The binder covers a patch of strands and neighbouring loops where hydrophobic side chains lie among charged ones. This surface belongs to a protein annotated as a growth inhibitor, from an unclassified Chloroflexota bacterium, and the sequence may represent a single domain.

Target: MIGFNRGDVILINFVFSDESGIKLRPAIVVSSDDYHQGRNESVILAVTSRIDRLLIGDHVMADWKEAGLLYPSVATGIIRTINQDMIDRKLGTISSADMRAIDSNLHIMLNLS

Starting design, a 63-residue minibinder: QKRYTEEEKEMLSFFEEMADRFSNRDRDLLYYFSQLIDMIENGAFGDIALEAYEEAKEKYGYQ

The predicted pose of the binder on its target:
Amino acid sequence: MIGFNRGDVILINFVFSDESGIKLRPAIVVSSDDYHQGRNESVILAVTSRIDRLLIGDHVMADWKEAGLLYPSVATGIIRTINQDMIDRKLGTISSADMRAIDSNLHIMLNLS
Amino acid sequence: QKRYTEEEKEMLSFFEEMADRFSNRDRDLLYYFSQLIDMIENGAFGDIALEAYEEAKEKYGYQ
């Protein structure tokens, strides 16, 4: 069970970034399954529990609990590329409704048609 | 320029200690404490983090 798919909710292990401690932070894979062929990277949106301060690109998740998150959460417009070796494990998969909202936000924040 | 209250500093210190303690022993607790740290760092902690701090201190804390 090594592959990750678009829509997966994952925990990212920041061991390499701090060395002073290990933290696990949730993220949502937004890179396509085709993108993952032939590389070890994924593109993700950072997830936060700060639901009361929304910026362009942020989506308050409707089905956060079903996706495996511990608290009401926002799929932020903060896009990052990570190495898949940083992934601790999969928590779940976002609902279709949440994915459609995230897709709409990606179009808006990146100025795509 | 985030500045923490003394209570927030106390909670962060404890949650970071718990995250370190469980990092190779219980990955679910590592996630749990990581989320509490994130909640305080993002200013969203409210009563949830405070209640979790008191409960975790009772369950895992040193006296």
């Amino acid at each position: 069970m090594i592959g990750f798919n678009r829509g997966d909710v994952i925990l990212i292990n920041f061991v390499f970034s701090d060395e002073s401690g290990i933290k696990l932070r949730p993220a949502i894979v937004v890179s396509s399954d085709d993108y993952h062929q032939g590389r070890n990277e994924s593109v993700i949106l950072a997830v936060t529990s700060r639901i009361d301060r929304l910026l362009i690109g942020d989506h308050v998740m409707a089905d956060w609990k079903e996706a495996g998150l511990l608290y009401p959460s926002v799929a932020t417009g903060i896009i990052r590329t990570i190495n898949q070796d940083m992934i601790d494990r999969k928590l779940g998969t976002i609902s279709s409704a949440d994915m459609r909202a995230i897709d709409s936000n990606l179009h808006i924040m990146l100025n795509l048609s | 320029q985030k500045r923490y209250t003394e209570e927030e500093k106390e909670m962060l210190s404890f949650f970071e200690e718990m995250a370190d303690r469980f990092s190779n022993r219980d990955r679910d607790l590592l996630y749990y404490f990581s989320q509490l740290i994130d909640m305080i760092e993002n200013g969203a902690f409210g009563d949830i983090a405070l209640e979790a701090y008191e409960e975790a201190k009772e369950k895992y804390g040193y006296q």

Helix 2 of the binder supplies most of the starting contacts. All structures and outcomes here are computed, not measured. Each design is made from, and compared with, the current lead, the best design up to that point.

## Design 1: I37L

Binder I37, on helix 2, rests against target K23. The predicted affinity for I37L is compromised. The variant has no reliable placement on the target, so its contacts cannot be read. Leucine has the same size but branches differently, which suggests that shape matters here.

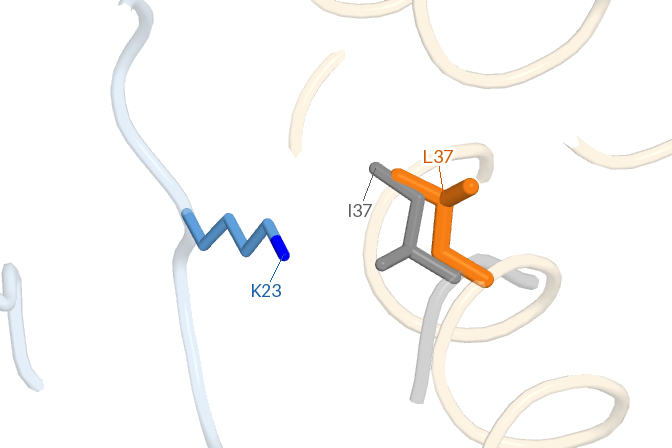
I37L beside target K23, with the old side chain gray, the new one orange and target residues blue. Each close-up shows one of several predicted models, with close polar atoms joined by dashes; the text follows the consensus of the predictions, so the two can differ.

## Design 2: Q35M

Binder Q35 lies against target P26, L70 and Y71. Introduced into the current lead, Q35M is predicted to loosen binding. No dependable bound arrangement emerges. Methionine might seem suited to such hydrophobic neighbours, and the contacts do not explain why glutamine does better.

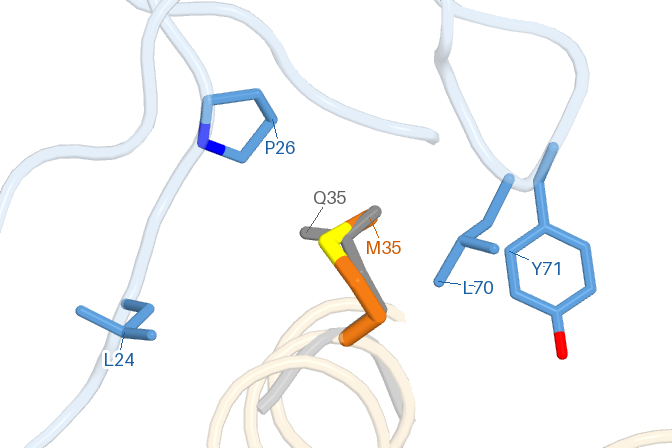
Q35M with target L24, P26, L70 and Y71.

## Design 3: D20Q

Binder D20, on helix 1, only grazes target S20, G21 and I22. Following D20Q, modelled affinity is roughly maintained, and the lead stays. Glutamine brushes I22 alone, and binder I37 leaves target K23. This peripheral charge seems to contribute little.

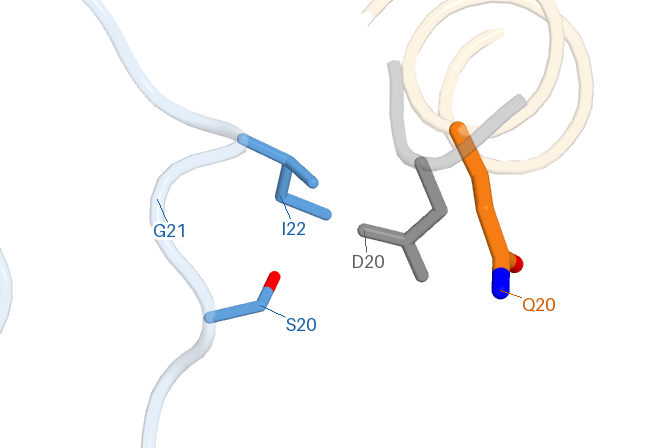
D20Q with target S20, G21 and I22.

## Design 4: L36I

Binder L36 makes faint contact with target Y71. It would seem that L36I leaves predicted affinity about where it was, so the edit is not kept. Isoleucine sits more firmly against Y71, but binder Q35 loses target P26 and binder I37 loses target K23. The gain and losses may cancel.

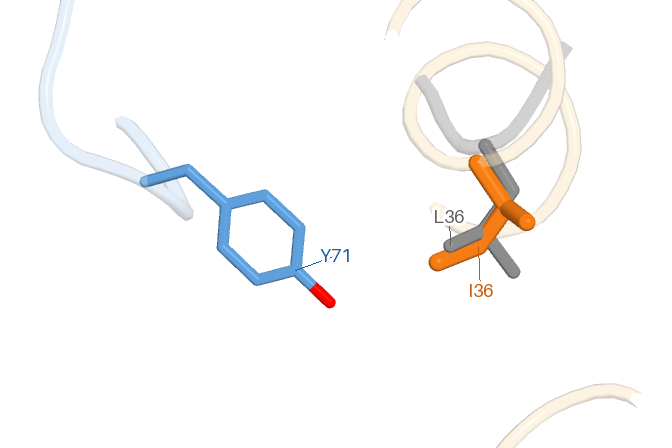
L36I beside target Y71.

## Design 5: S34D

Binder S34 nestles against target K23 and L24 and hydrogen-bonds to the L24 backbone. The computed affinity for S34D is severely compromised. The complex cannot be modelled with confidence. Serine's small hydroxyl can donate a hydrogen bond, whereas aspartate probably forces a bulkier, charged acceptor against the target's strand.

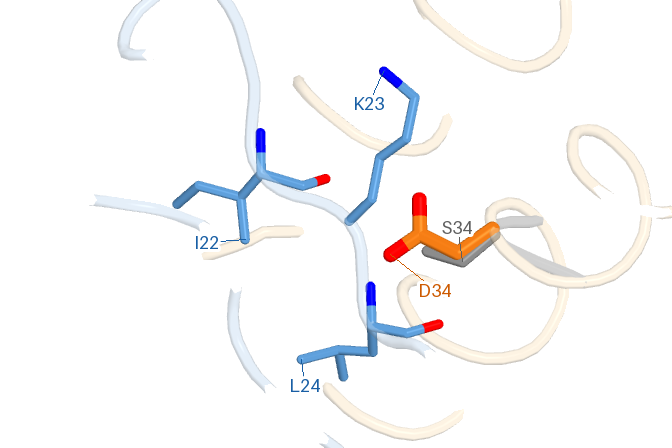
S34D laid onto the earlier design's pose, with target I22, K23 and L24.

## Design 6: L36F

The next edit is L36F, again at the binder leucine that skims target Y71. It is predicted to loosen binding greatly. No trustworthy pose is found. Since isoleucine is tolerated, the space probably fits a medium aliphatic side chain but not a rigid ring.

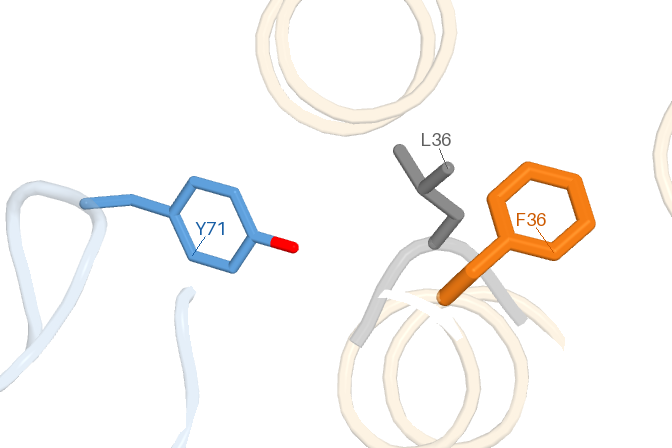
L36F beside target Y71.

## Design 7: Y31M

Binder Y31 sits on a hydrophobic patch formed by target L11, L70 and L91. Following Y31M, predicted affinity falls sharply. The binder's position becomes uncertain. A thin, flexible methionine likely cannot cover these leucines as the broad aromatic ring does.

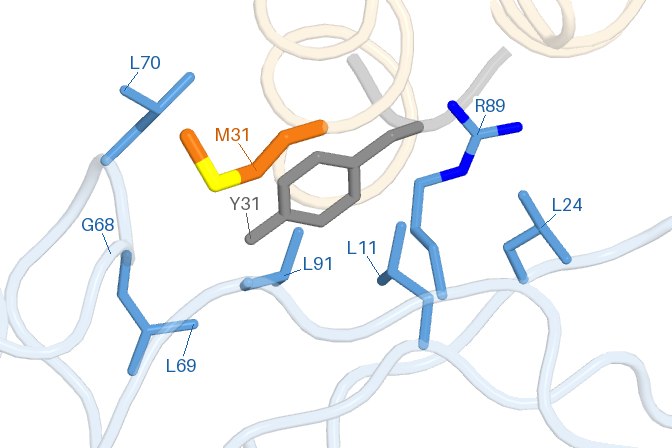
Y31M with target residues including L11, L24, L70 and L91.

## Design 8: S23K and F45Q

Binder S23, on helix 1, touches target I22, while binder F45, in the loop after helix 2, has no consistent partner. Together, S23K and F45Q appear to leave predicted affinity higher, and this design becomes the current lead.

The new lysine only brushes target S20, but Q45 hydrogen-bonds to the backbone of target S49. Binder D38 settles against target R25, while binder S34 and I37 lose their packing with target K23. The new hydrogen bond is a plausible contributor, though neither edit can be credited separately.

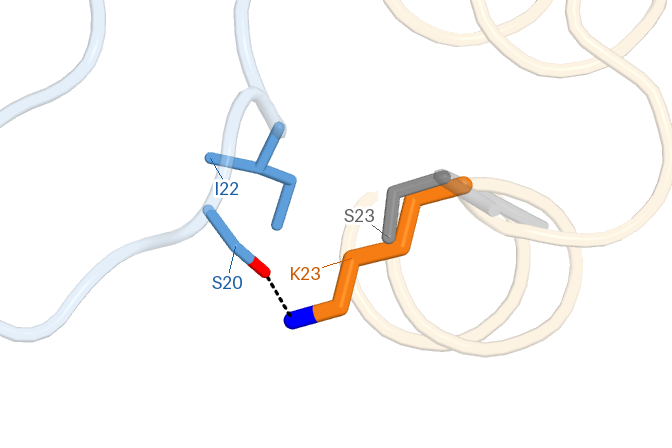
S23K with target S20 and I22.

## Design 9: S34Y

In the current lead, binder S34 touches target L24 and hydrogen-bonds to the I22 and L24 backbone, while its own backbone bonds to target R25. The predicted affinity for S34Y is compromised. No convincing complex results. Tyrosine retains a hydroxyl, but on a large ring, so it probably outgrows this close approach, as aspartate may.

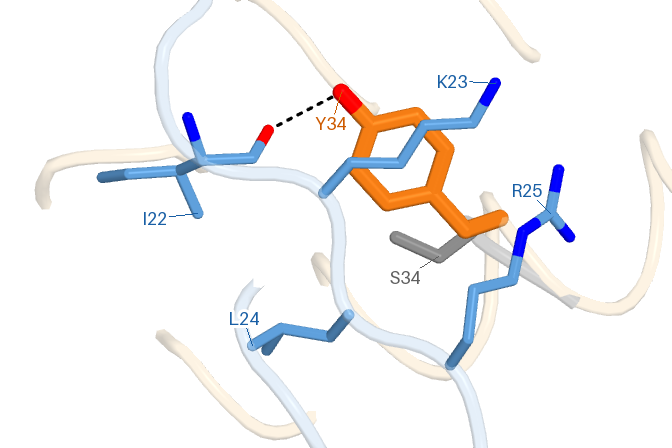
S34Y with target I22, K23, L24 and R25.

## Design 10: R27E

Binder R27 forms a salt bridge with target D88. Placed in the current lead, R27E is predicted to weaken binding drastically. The variant cannot be placed reliably. Reversing the charge presumably turns attraction to D88 into repulsion.

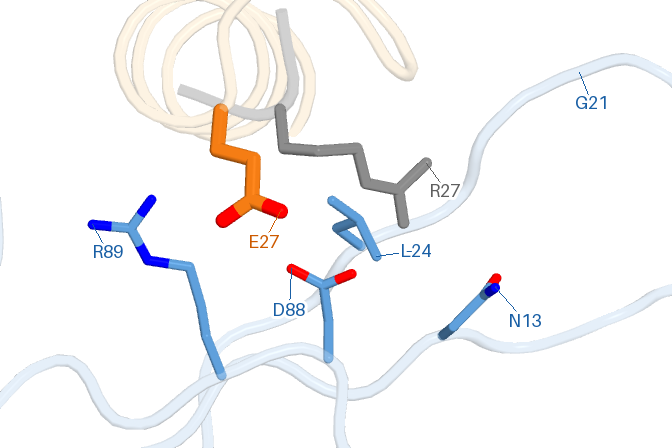
R27E with target N13, G21, L24, D88 and R89.

## Design 11: D38K

Binder D38 lies against target R25 and forms a salt bridge with it. After D38K, computed affinity decreases steeply. The binding mode is left unresolved. Lysine would bring a longer, positive side chain up to the arginine, likely causing both repulsion and crowding.

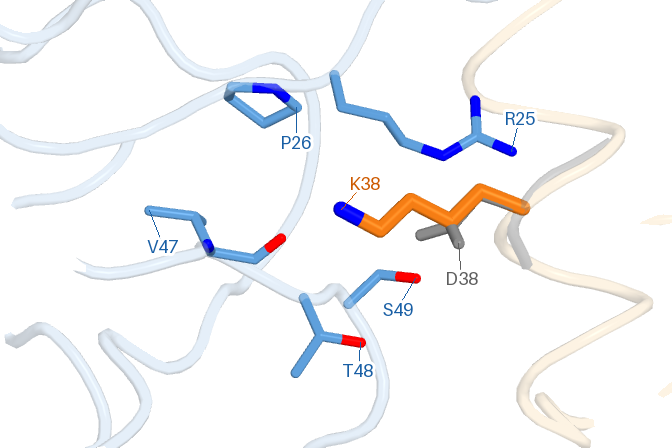
D38K laid onto the earlier design's pose, with target R25, P26, V47, T48 and S49.

## Design 12: R27Y

R27Y replaces the binder arginine that pairs with target D88. The edit seems to leave predicted affinity lower. Tyrosine contacts target L11, L24, D88 and R89 and hydrogen-bonds to D88, but the salt bridge there is gone, as is the one between binder D28 and target R89. Extra packing apparently cannot replace these charge pairs. At this position, positive fares best, neutral worse and negative worst.

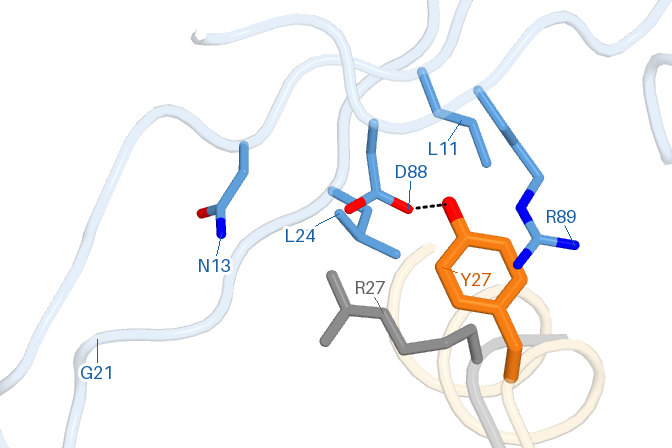
R27Y with target residues including L11, L24, D88 and R89.

## Design 13: S34P and D38R

Binder S34 hydrogen-bonds to the backbone of target I22 and L24, and binder D38 pairs with target R25. The modelled affinity for S34P with D38R is badly compromised. No credible pose remains. Proline lacks the hydroxyl and tends to disrupt helices, while arginine repeats the charge reversal of D38K. Either or both could be responsible.

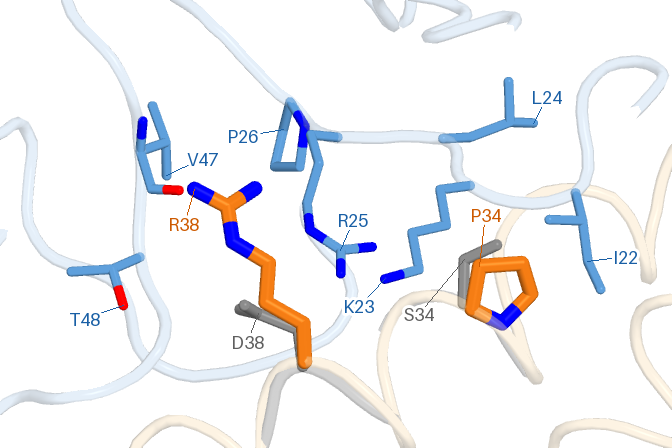
S34P and D38R laid onto the earlier design's pose, with target residues including I22, L24 and R25.

## Design 14: Y32M

Binder Y32, on helix 2, leans on target L70. Built into the current lead, Y32M is predicted to tighten binding, and it is carried forward.

Methionine keeps the L70 contact, and the changes lie elsewhere. Binder N42 gains a hydrogen bond to target S49, and binder Q45 reaches target I51 and P72. Meanwhile binder Q35 leaves target L70, and target R25 loses its packing with binder D38 and its salt bridge with binder E41. The slimmer side chain may let the binder settle toward the target's loops.

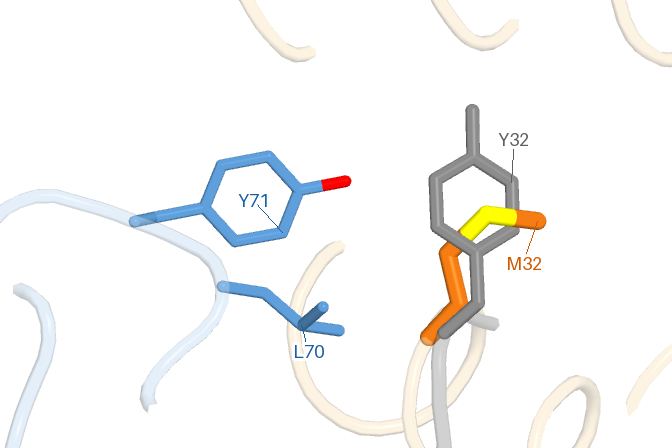
Y32M with target L70 and Y71.

## Design 15: A44S

Binder A44, in the loop after helix 2, touches target R50. Following A44S, predicted affinity increases, making this the current lead. Serine keeps that contact and hydrogen-bonds to the backbone of target S49 and I51. Binder Y31 also gains a hydrogen bond to the target L70 backbone. The hydroxyl likely satisfies exposed backbone groups while adding little bulk.

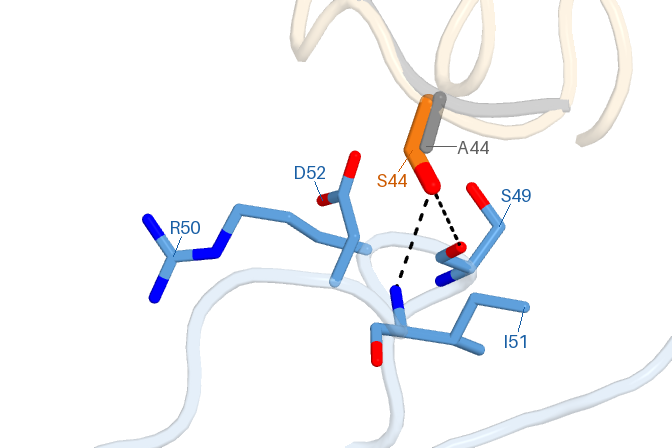
A44S with target S49, R50, I51 and D52.

## Design 16: Q45A

Binder Q45 hydrogen-bonds to the backbone of target S49 and P72 and lies against I51 and P72. Q45A would seem to leave computed affinity lower.

Alanine makes no lasting contact. The backbone of binder N42 gains a hydrogen bond to target R50, but binder Y31 and D38 lose theirs to target L70 and S49, and binder L36 leaves target Y71. Glutamine's reach and amide probably anchor this end of the interface. Neither alanine nor the original phenylalanine engages the target steadily.

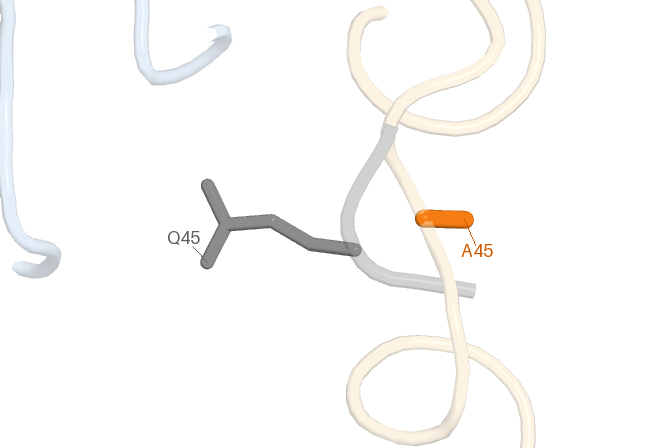
Q45A, with the old binder laid onto the new pose and no target residue close enough to draw.

## Design 17: A52E

Binder A52, on helix 3, has no regular contact with the target. The predicted affinity for A52E is improved, and the edit joins the lead. Glutamate rests against target Y71 and hydrogen-bonds to it. Its length apparently bridges a gap that alanine cannot, and its carboxylate suits a tyrosine hydroxyl.

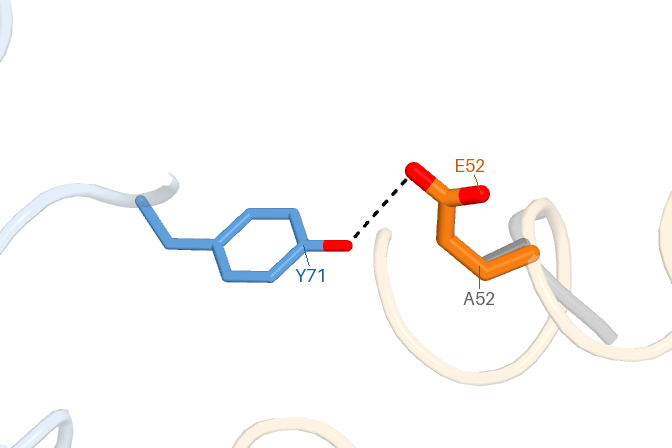
A52E beside target Y71.

## Design 18: E17K and Y62N

Neither binder E17, on helix 1, nor binder Y62, near the C-terminus, steadily touches the target. Added together, E17K and Y62N are predicted to leave binding about the same, and they are not kept. Neither new residue engages the target, which probably explains the indifference.

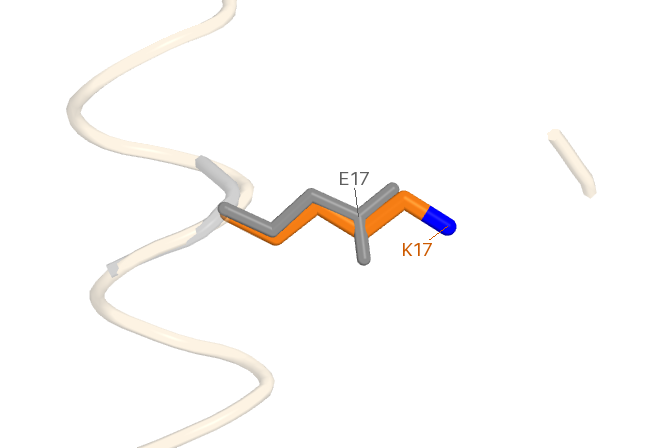
E17K, with no target residue close enough to draw.

## The final design

The best design overall is design 17, carrying S23K, Y32M, A44S, F45Q and A52E. It is predicted to bind far better than the starting design, with a confidently modelled interface.

Final sequence: QKRYTEEEKEMLSFFEEMADRFKNRDRDLLYMFSQLIDMIENGSQGDIALEEYEEAKEKYGYQ

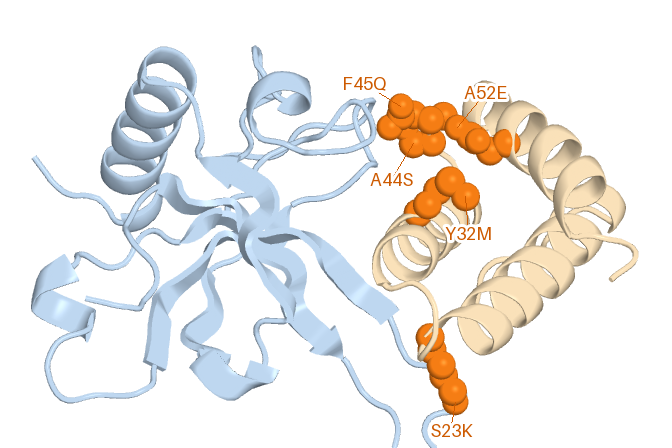
The whole final complex, with the target pale blue, the binder pale orange and side chains that differ from the start as orange spheres.

## What this target wants

The predictions favor a helix 2 with an aromatic Y31 over target L11, L24, L70 and L91, and a small S34 hydrogen-bonded to the target L24 backbone. They favor complementary charges, with binder R27 facing target D88 and binder D28 facing target R89. Binder position 38, near target R25 and S49, does better as aspartate than as lysine.

Around target L70 and Y71, they favor binder M32, Q35 and a medium aliphatic residue at 36, with E52 reaching Y71 from helix 3. In the binder's loop, the polar S44 and Q45 suit the exposed backbone of target S49, I51 and P72.

They disfavor reversing the charge at binder 27 or 38, tyrosine at 27, larger side chains at 34, phenylalanine at 36, methionine at 31 or 35, leucine at 37 and alanine at 45. Added bulk or hydrophobicity alone is a poor guide here, as the favored side chains are those that fit the space and meet a matching charge or hydrogen-bond partner.